# Shaping a nanobody against the ribonuclease VapC

Our target is VapC, a ribonuclease from Archaea, and the sequence we use may be just one domain of it. The site is a patch of helices and adjoining loops that mixes acidic and hydrophobic side chains.

Here is the target: MRVYVDVNVIYYHLTDNPEFSDRATDLLEEHYGSMITSSLTVWQLYILLRRLNRKGTFNLMEILPELGIRVVPLTPEILMEAERIEKLDFDDAIHYATMRKHGVKKILSNDGDFDKIEEIERVF

And here is the starting nanobody: QLQLVESGGGLVQAGGSMRLSCAASGSIFLKYMGWHRQAPGKQRELVAAIFVDSTYYDDSVKGRFTISRDNTKNTVYLQMNSLKVEDTAVYYCARGRLSPFDFKYWGQGTQVTVSS

Folding the sequences together gives this model.
């Protein structure tokens, strides 16, 4: 069963967040090889990591597959669907629209705003 | 608290082989792990690093040293072949944060001495 991985879970793992890293790592290990995320997530992650290490570079498109995470494209069709989702801010709406396109109903995320969507199971 | 414990060092003849082990107190599967060394009077330098299946080696050891891991034992290894006197150093196991070049957590080190 595939799951969707939100940016915060990946970020906590990679940065050894003192509060959340162990939980995030456990979730990634539990779901290894069954995870998808959006190319939007990659952009968000790059921005967050650059705030911590302005001189560092990551090849996130090599790292995420090594973590067992498949990156799926952000398409104009997904953007159009996201604009119709009024319960979520636009970034979260893109994630939800991506989940719908790929038939995924479980999200690994520390963002409680996804709880506004009854058909989604949020795990963190 | 993450703990890293090195073992396997000692005295070896030039041209010989040695394997270092690093036991971690937690999972190493999705973490950057690496080996550094510090020769007397020199700066600590990265020797090898591993992340899942991706590896890095310093040019001075490429082809002679091999980093590997055993996720079931939470242990990282450094196999050192064709050892040279210039490989003499204290070898440290380390765990990274954001990249294979940003190591935050360190073991206490194990001495490797290569005699001619």
């Amino acid at each position: 069963m595939r799951v969707y991985v939100d940016v915060n879970v990946i970020y906590y793992h990679l940065t050894d967040n003192p509060e959340f890293s162990d939980r995030a790592t456990d979730l990634l290990e539990e779901h290894y090889g069954s995870m998808i995320t959006s190319s939007l997530t990659v952009w968000q992650l790059y921005i967050l990591l650059r705030r911590l290490n302005r001189k560092g570079t990551f090849n996130l498109m090599e790292i995420l597959p090594e973590l067992g995470i498949r990156v799926v494209p952000l398409t104009p069709e997904i953007l159009m669907e996201a604009e119709r989702i009024e319960k979520l801010d636009f970034d979260d709406a893109i994630h939800y629209a991506t989940m719908r396109k790929h038939g995924v109903k479980k999200i690994l995320s520390n963002d409680g705003d996804f709880d506004k969507i009854e058909e989604i199971e949020r795990v963190f | 608290q993450l703990q890293l414990v090195e073992s396997g060092g000692g005295l070896v003849q030039a041209g010989g082989s040695m394997r270092l082990s690093c036991a971690a107190s937690g999972s190493i599967f999705l973490k950057y792990m690496g080996w550094h060394r510090q020769a007397p009077g020199k700066q600590r330098e990265l020797v090898a690093a591993i992340f899942v299946d991706s590896t890095y080696y310093d040019d001075s050891v490429k082809g002679r040293f091999t980093i590997s891991r055993d996720n079931t034992k939470n242990t990282v290894y450094l196999q050192m072949n064709s050892l040279k006197v210039e490989d003499t150093a204290v070898y440290y196991c380390a765990r990274g944060r954001l990249s294979p070049f940003d190591f935050k957590y360190w073991g206490q080190g194990t001495q490797v001495t290569v005699s001619s």

Numbering runs sequentially along each chain, with no antibody scheme. Every structure and binding effect we discuss, however plausible, is computed rather than measured.

At the start, the binder's CDR1 lies against target H13, L28, E29, Y32 and L67, CDR2 meets target E66 and L67, and CDR3 reaches target L14, D16 and F58. Each round makes substitutions in the best design so far, which we call the reference, and is judged against it.

## Round 1: K31Y and F51L

With K31Y and F51L, computed binding goes up. Binder position 31 gives up a salt bridge to target D16, but the tyrosine keeps contact with target H13 and hydrogen-bonds to T25. The smaller binder L51 retains target E66 and loses L67. We cannot divide the credit, and both substitutions enter the reference.

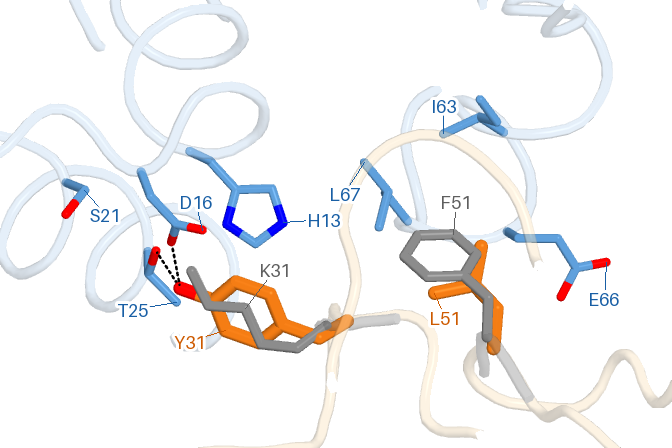
K31Y and F51L appear near target H13, D16, T25 and E66, with old side chains gray, new ones orange and target residues blue. Only one of the repeated predictions is pictured each time, with dashes for its possible hydrogen bonds; the description keeps to bonds found in a majority of the models.

## Round 2: L98P and S99L

The design with L98P and S99L is predicted to bind better. Binder L99 takes over the hydrophobic patch of target L14, L49 and F58 from position 98 and adds a backbone-to-backbone hydrogen bond with L14, while the proline rests against target H13 and L14.

The pose shifts. Binder Y31 and L51 lose contacts, but binder R97 gains a salt bridge to target D22 and a hydrogen bond to the target T15 backbone. The loop plausibly sits better this way, and we keep both changes.

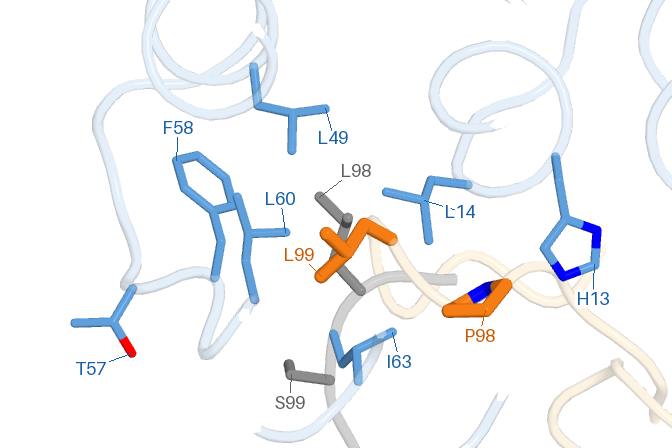
L98P and S99L are shown with target H13, L14, L49 and F58.

## Round 3: L30V, Y31F, R97K and L99E

Together, L30V, Y31F, R97K and L99E rank far worse. No reliable pose emerges, so we can only infer why. Glutamate would bring a charge to the hydrophobic patch, and lysine cannot reproduce arginine's spread of hydrogen bonds. The reference stands.

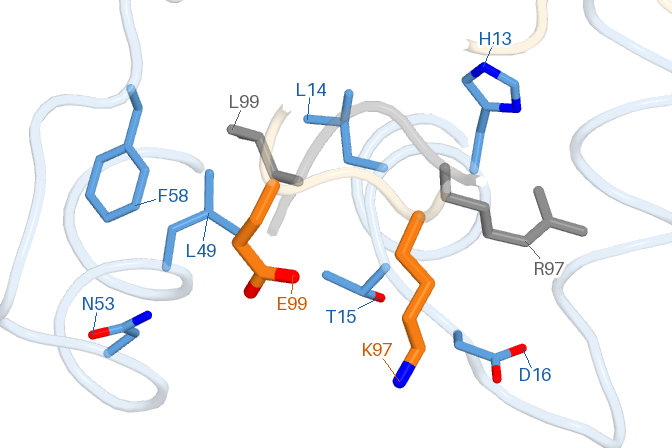
R97K and L99E are laid onto the earlier pose, beside target L14, D16, L49 and F58.

## Round 4: P100G and F101Y

P100G and F101Y leave computed binding about the same. The proline only grazes target L14, and neither new residue holds a lasting contact. Elsewhere, binder V52 meets target Y32 while binder L99 loses its backbone hydrogen bond. We keep the reference.

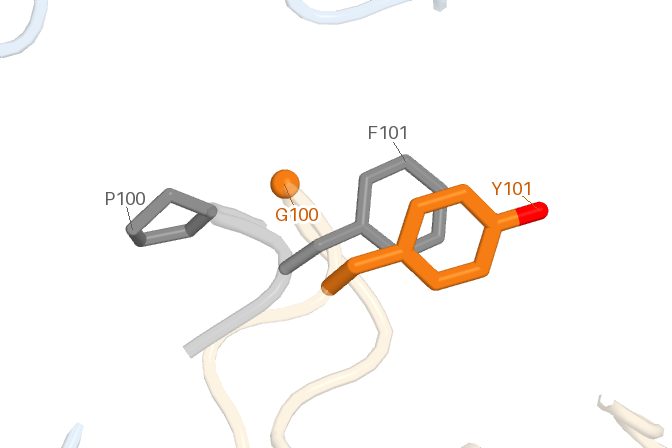
P100G and F101Y are shown with the old binder laid onto the new pose and no target residue near enough to draw.

## Round 5: P100G and K104D

Pairing P100G with K104D ranks level with the reference. Binder position 104 loses its salt bridge to target D16, and binder R97 loses its own to target D22, while binder Y31 and L51 regain contacts. These shifts may offset each other, and the pair is not adopted.

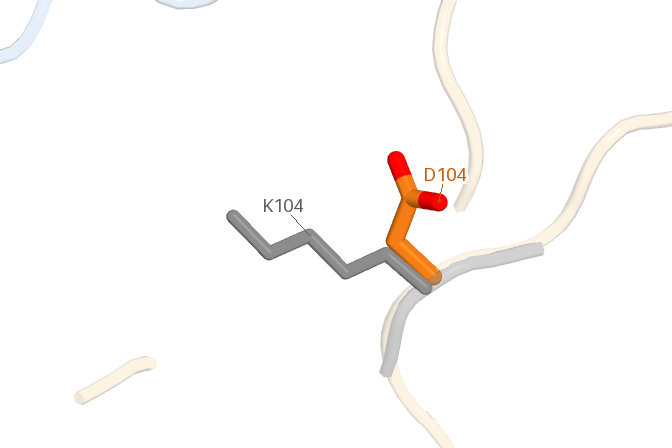
K104D is shown with the old binder laid onto the new pose and no target residue within drawing range.

## Round 6: S27I, Y31D, L51I and S54T

The set S27I, Y31D, L51I and S54T is strongly disfavored by the calculation, and we drop it. The binder cannot be placed with confidence. Isoleucine cannot make the serine's side-chain hydrogen bond to target E29, and aspartate at binder position 31 may be repelled by target D22 and E29.

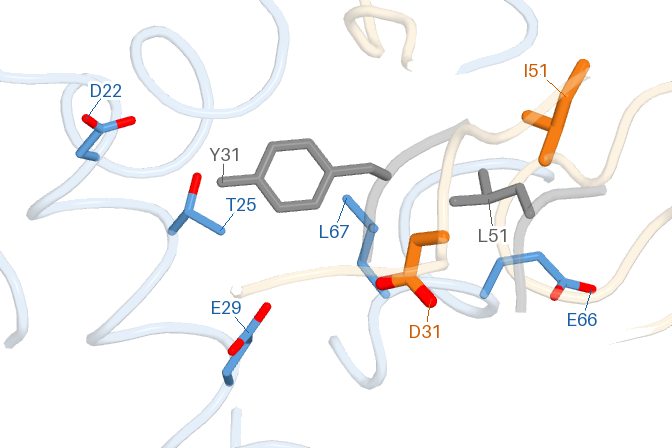
Y31D and L51I are laid onto the earlier pose, near target D22, T25, E29 and E66.

## Round 7: F101Y

F101Y alone makes no real difference to computed binding. The phenylalanine has no stable contact and the tyrosine merely brushes target N53, so the hydroxyl seems to have little to do. The reference is unchanged.

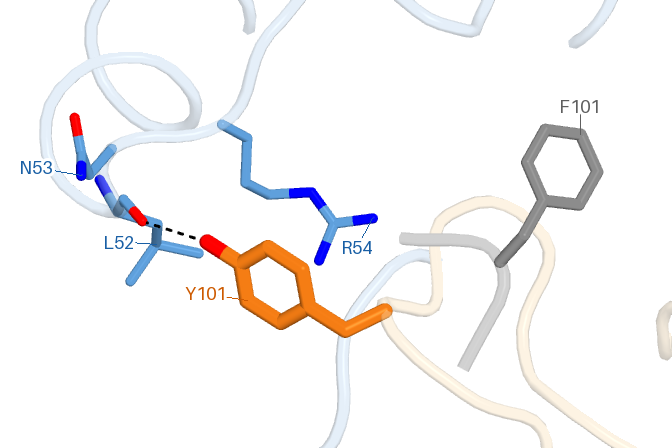
F101Y is shown near target L52, N53 and R54, with the old binder laid onto the new pose.

## Round 8: F29R, Y31A, L51F and P98L

With F29R, Y31A, L51F and P98L, computed binding goes down sharply, and none is kept. There is no dependable pose to inspect. Removing the aromatic rings that lie against target T25, E29 and Y32 may contribute, as may losing the proline's constraint on CDR3.

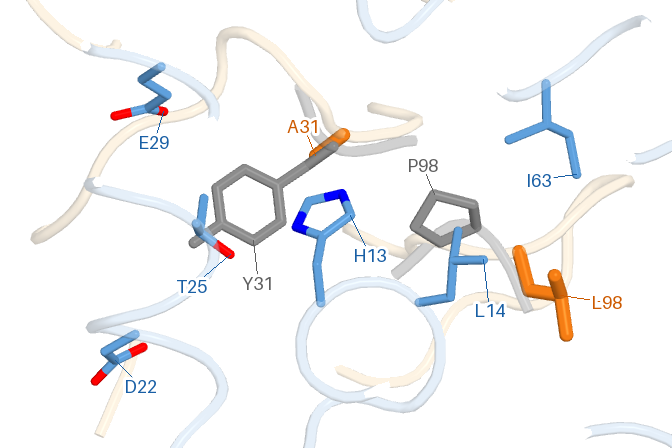
P98L and Y31A are shown with target H13, L14, D22 and T25.

## Round 9: Y31N and P98T

Y31N with P98T is predicted to bind worse. The short asparagine loses the tyrosine's contact with target T25, and threonine keeps target L14 but not H13. Binder R95 and R97 gain salt bridges to target D16, yet R97 loses its hydrogen bonds to the target backbone at H13 and T15. That appears to be a poor trade, and the reference stays.

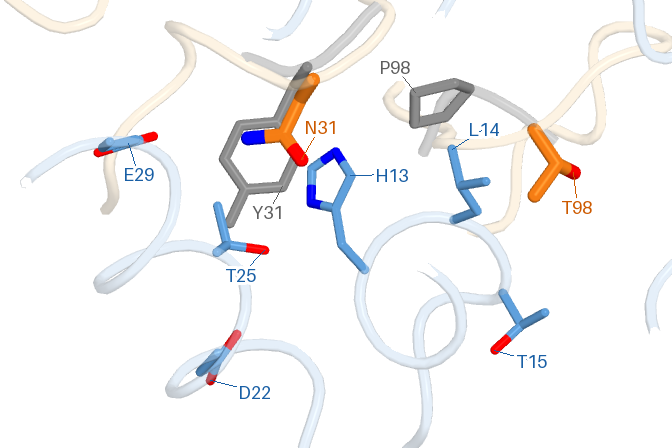
P98T and Y31N are shown with target H13, L14, T15 and T25.

## Round 10: Y32I, Y56N, P100G and F101Y

The binder substitutions Y32I, Y56N, P100G and F101Y are favored by the calculation, and all are carried forward. None of the new residues touches the target steadily, so contacts do not explain the gain. The CDR3 pair is neutral in round 4, which points to the other changes or to the combination.

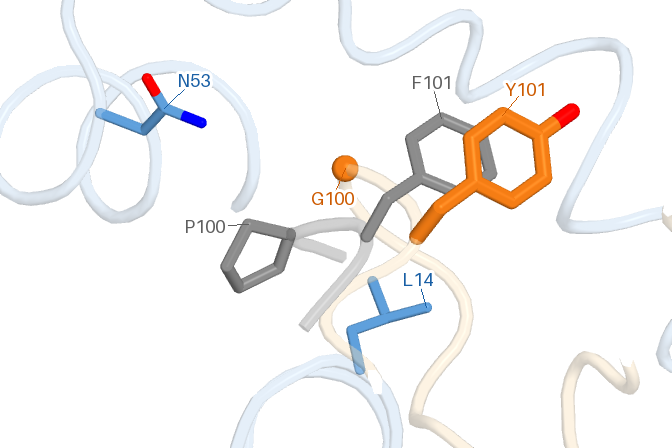
P100G and F101Y are shown with target L14 and N53.

## Round 11: L51F and R97H

L51F and R97H rank worse and are set aside. Phenylalanine makes fuller contact than leucine with target I63, E66 and L67. Histidine, however, keeps only target D16, whereas arginine also bridges to D22 and hydrogen-bonds to T25 and the backbone of H13 and T15. Losing that network is the likelier cause.

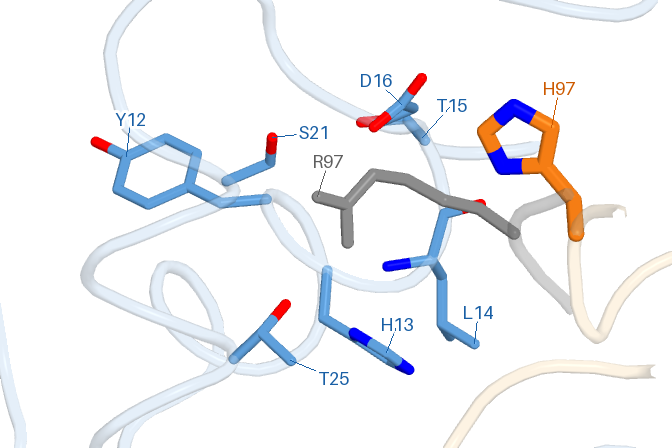
R97H is shown among target H13, T15, D16, S21 and T25.

## Round 12: S54G and R97L

Computed binding goes far down with S54G and R97L, so the reference holds. No trustworthy pose is found. Binder S54 only skims target E66 in the reference, so suspicion falls on the leucine, which offers neither arginine's charge nor its hydrogen bond donors.

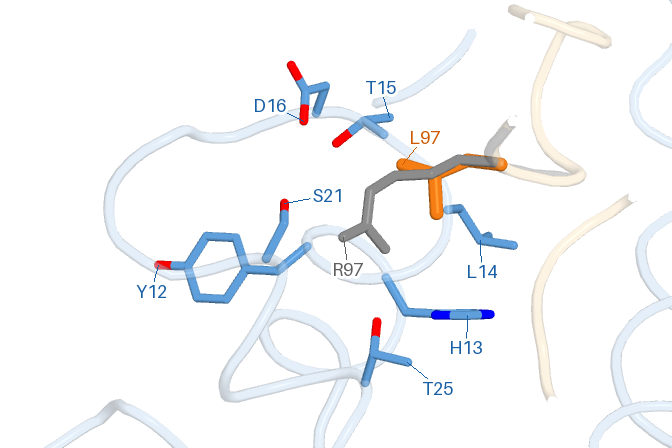
R97L is laid onto the earlier pose, among target H13, T15, D16 and T25.

## Round 13: F29R, Y31A, P98G and L99R

The variant with F29R, Y31A, P98G and L99R is predicted to bind much worse and is discarded. Its placement is uncertain. Arginine at binder position 99 would put a charge against target L14, L49 and F58, and glycine may loosen the loop, though the CDR1 changes could matter too.

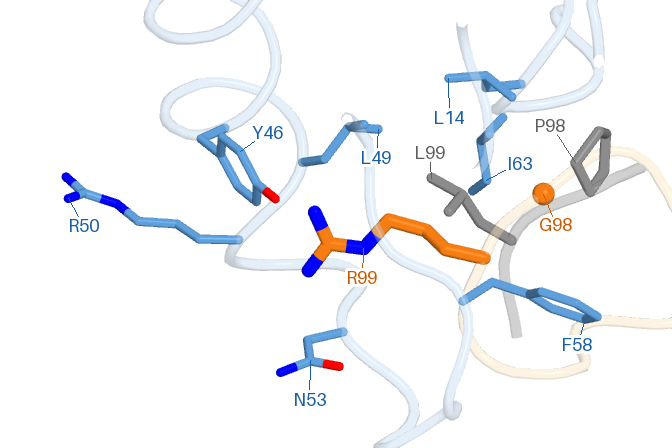
L99R and P98G are shown with target L14, L49, F58 and I63.

## Round 14: L30Y

L30Y, on its own, ranks far worse. The tyrosine retains the leucine's contacts with target H13, L28, E29, Y32 and L67, and even adds a hydrogen bond to the L67 backbone. Binder D53 loses a backbone hydrogen bond to target E66, but that hardly explains so large a drop. Perhaps the ring is too bulky or polar for this spot. Leucine stays.

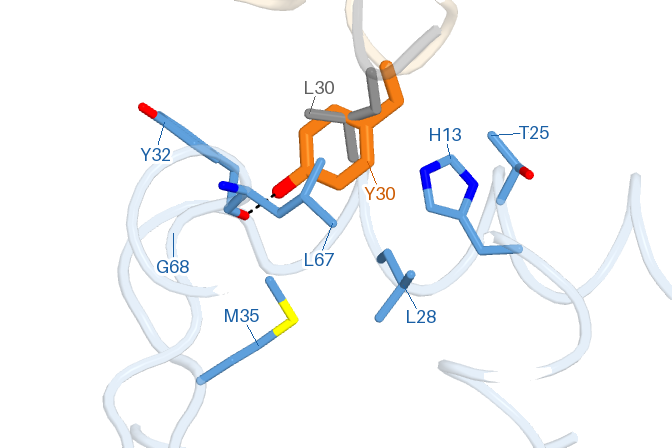
L30Y is shown among target H13, L28, Y32 and L67.

## Round 15: L99Y

With L99Y, computed binding goes up. Like leucine, tyrosine covers target L14, L49 and F58, and although it leaves I63, it extends to T15, L52 and R54. It also hydrogen-bonds with target R54 and the backbone of L14 and L49, while binder D102 gains a salt bridge to R54. A hydrophobic ring with a polar tip seems to suit this patch, and it joins the reference.

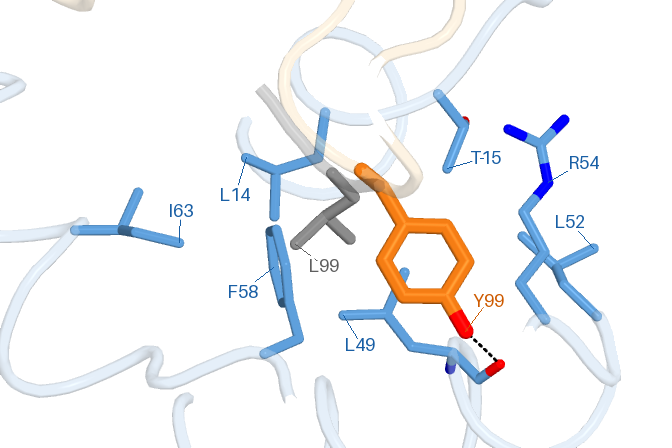
L99Y is shown with target L14, L49, L52, R54 and F58.

## Round 16: F29N

F29N is neither favored nor disfavored by the calculation. The ring's contacts with target E29 and Y32 shrink to a light touch on E29, and binder Y99 loses some contacts. Meanwhile, binder I32, A49 and L51 reach target F58, which may compensate. We retain phenylalanine.

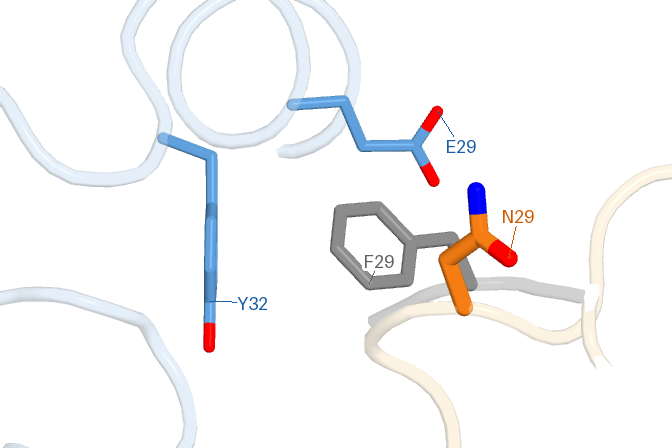
F29N is shown beside target E29 and Y32.

## Round 17: F29S and Y99S

F29S plus Y99S is predicted to bind far worse and is not kept. No convincing pose results. Since binder position 29 tolerates asparagine, the likelier problem is serine at 99, which is too small to cover the hydrophobic patch.

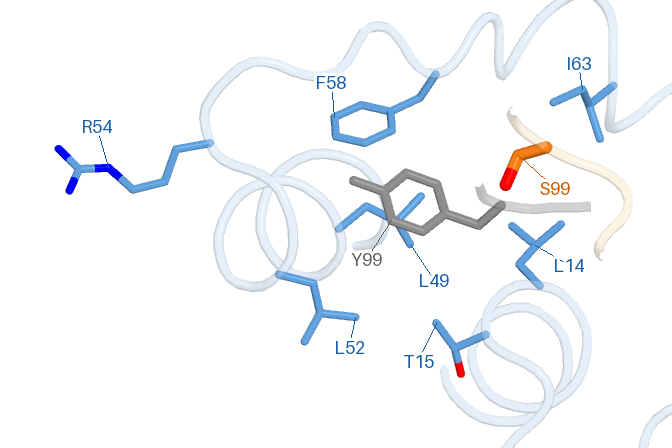
Y99S is shown with target L14, L49, R54 and F58.

## Round 18: Y31A and Y99H

The calculation heavily disfavors Y31A with Y99H, and the reference remains. Alanine loses target T25, while histidine keeps target L14, R54 and F58 but loses T15, L49 and L52. Binder R97 also sheds hydrogen bonds to target H13 and T25, suggesting that the disturbance spreads beyond the substituted positions.

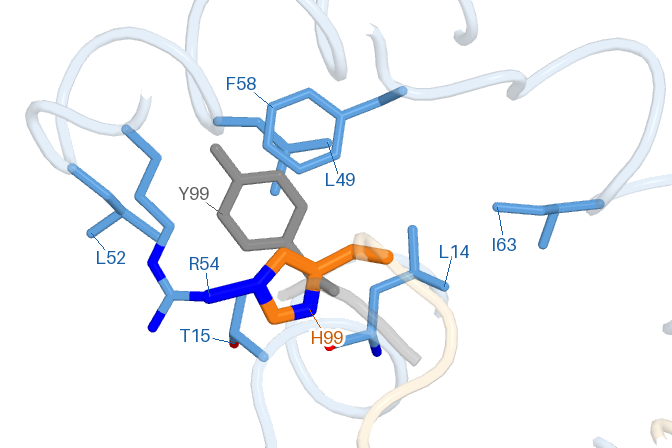
Y99H is shown with target L14, L49, L52, R54 and F58.

## What this target wants from a binder

The best design overall comes from round 15 and ranks far better than the start, with a confidently predicted interface. It carries K31Y, Y32I, F51L, Y56N, L98P, S99Y, P100G and F101Y.

Here is its sequence: QLQLVESGGGLVQAGGSMRLSCAASGSIFLYIMGWHRQAPGKQRELVAAILVDSTNYDDSVKGRFTISRDNTKNTVYLQMNSLKVEDTAVYYCARGRPYGYDFKYWGQGTQVTVSS

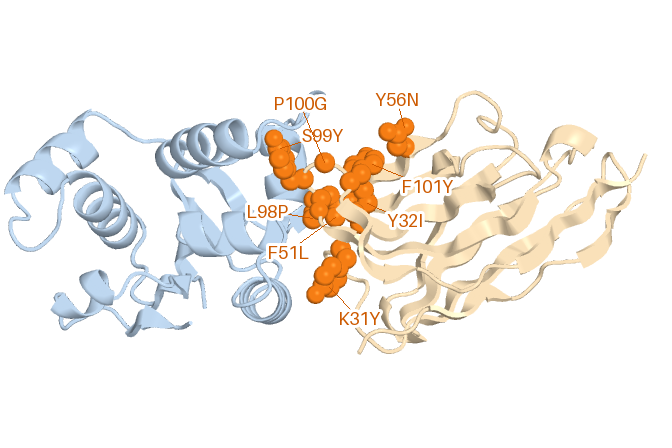
The whole final complex is shown with the target pale blue, the binder pale orange and side chains that differ from the start as orange spheres.

The predictions favor an interface carried by binder positions 30, 97 and 99. At 30, they strongly prefer leucine to tyrosine against target L28, Y32 and L67. At 99, they prefer tyrosine to leucine over target L14, L49 and F58. Single substitutions establish both preferences. At 97, they favor arginine, which reaches target D22, T25 and the nearby backbone. That evidence comes from combined changes, as does the support for binder Y31 and P98. Binder position 29 tolerates asparagine, and 100, 101 and 104 also look forgiving.

The predictions argue against a tyrosine's bulk at binder position 30, small side chains at 31, replacing the arginine at 97, and small or charged residues at 99. They favor a side chain whose size and chemistry match its patch of the target, and extra contacts alone are no promise of better computed binding.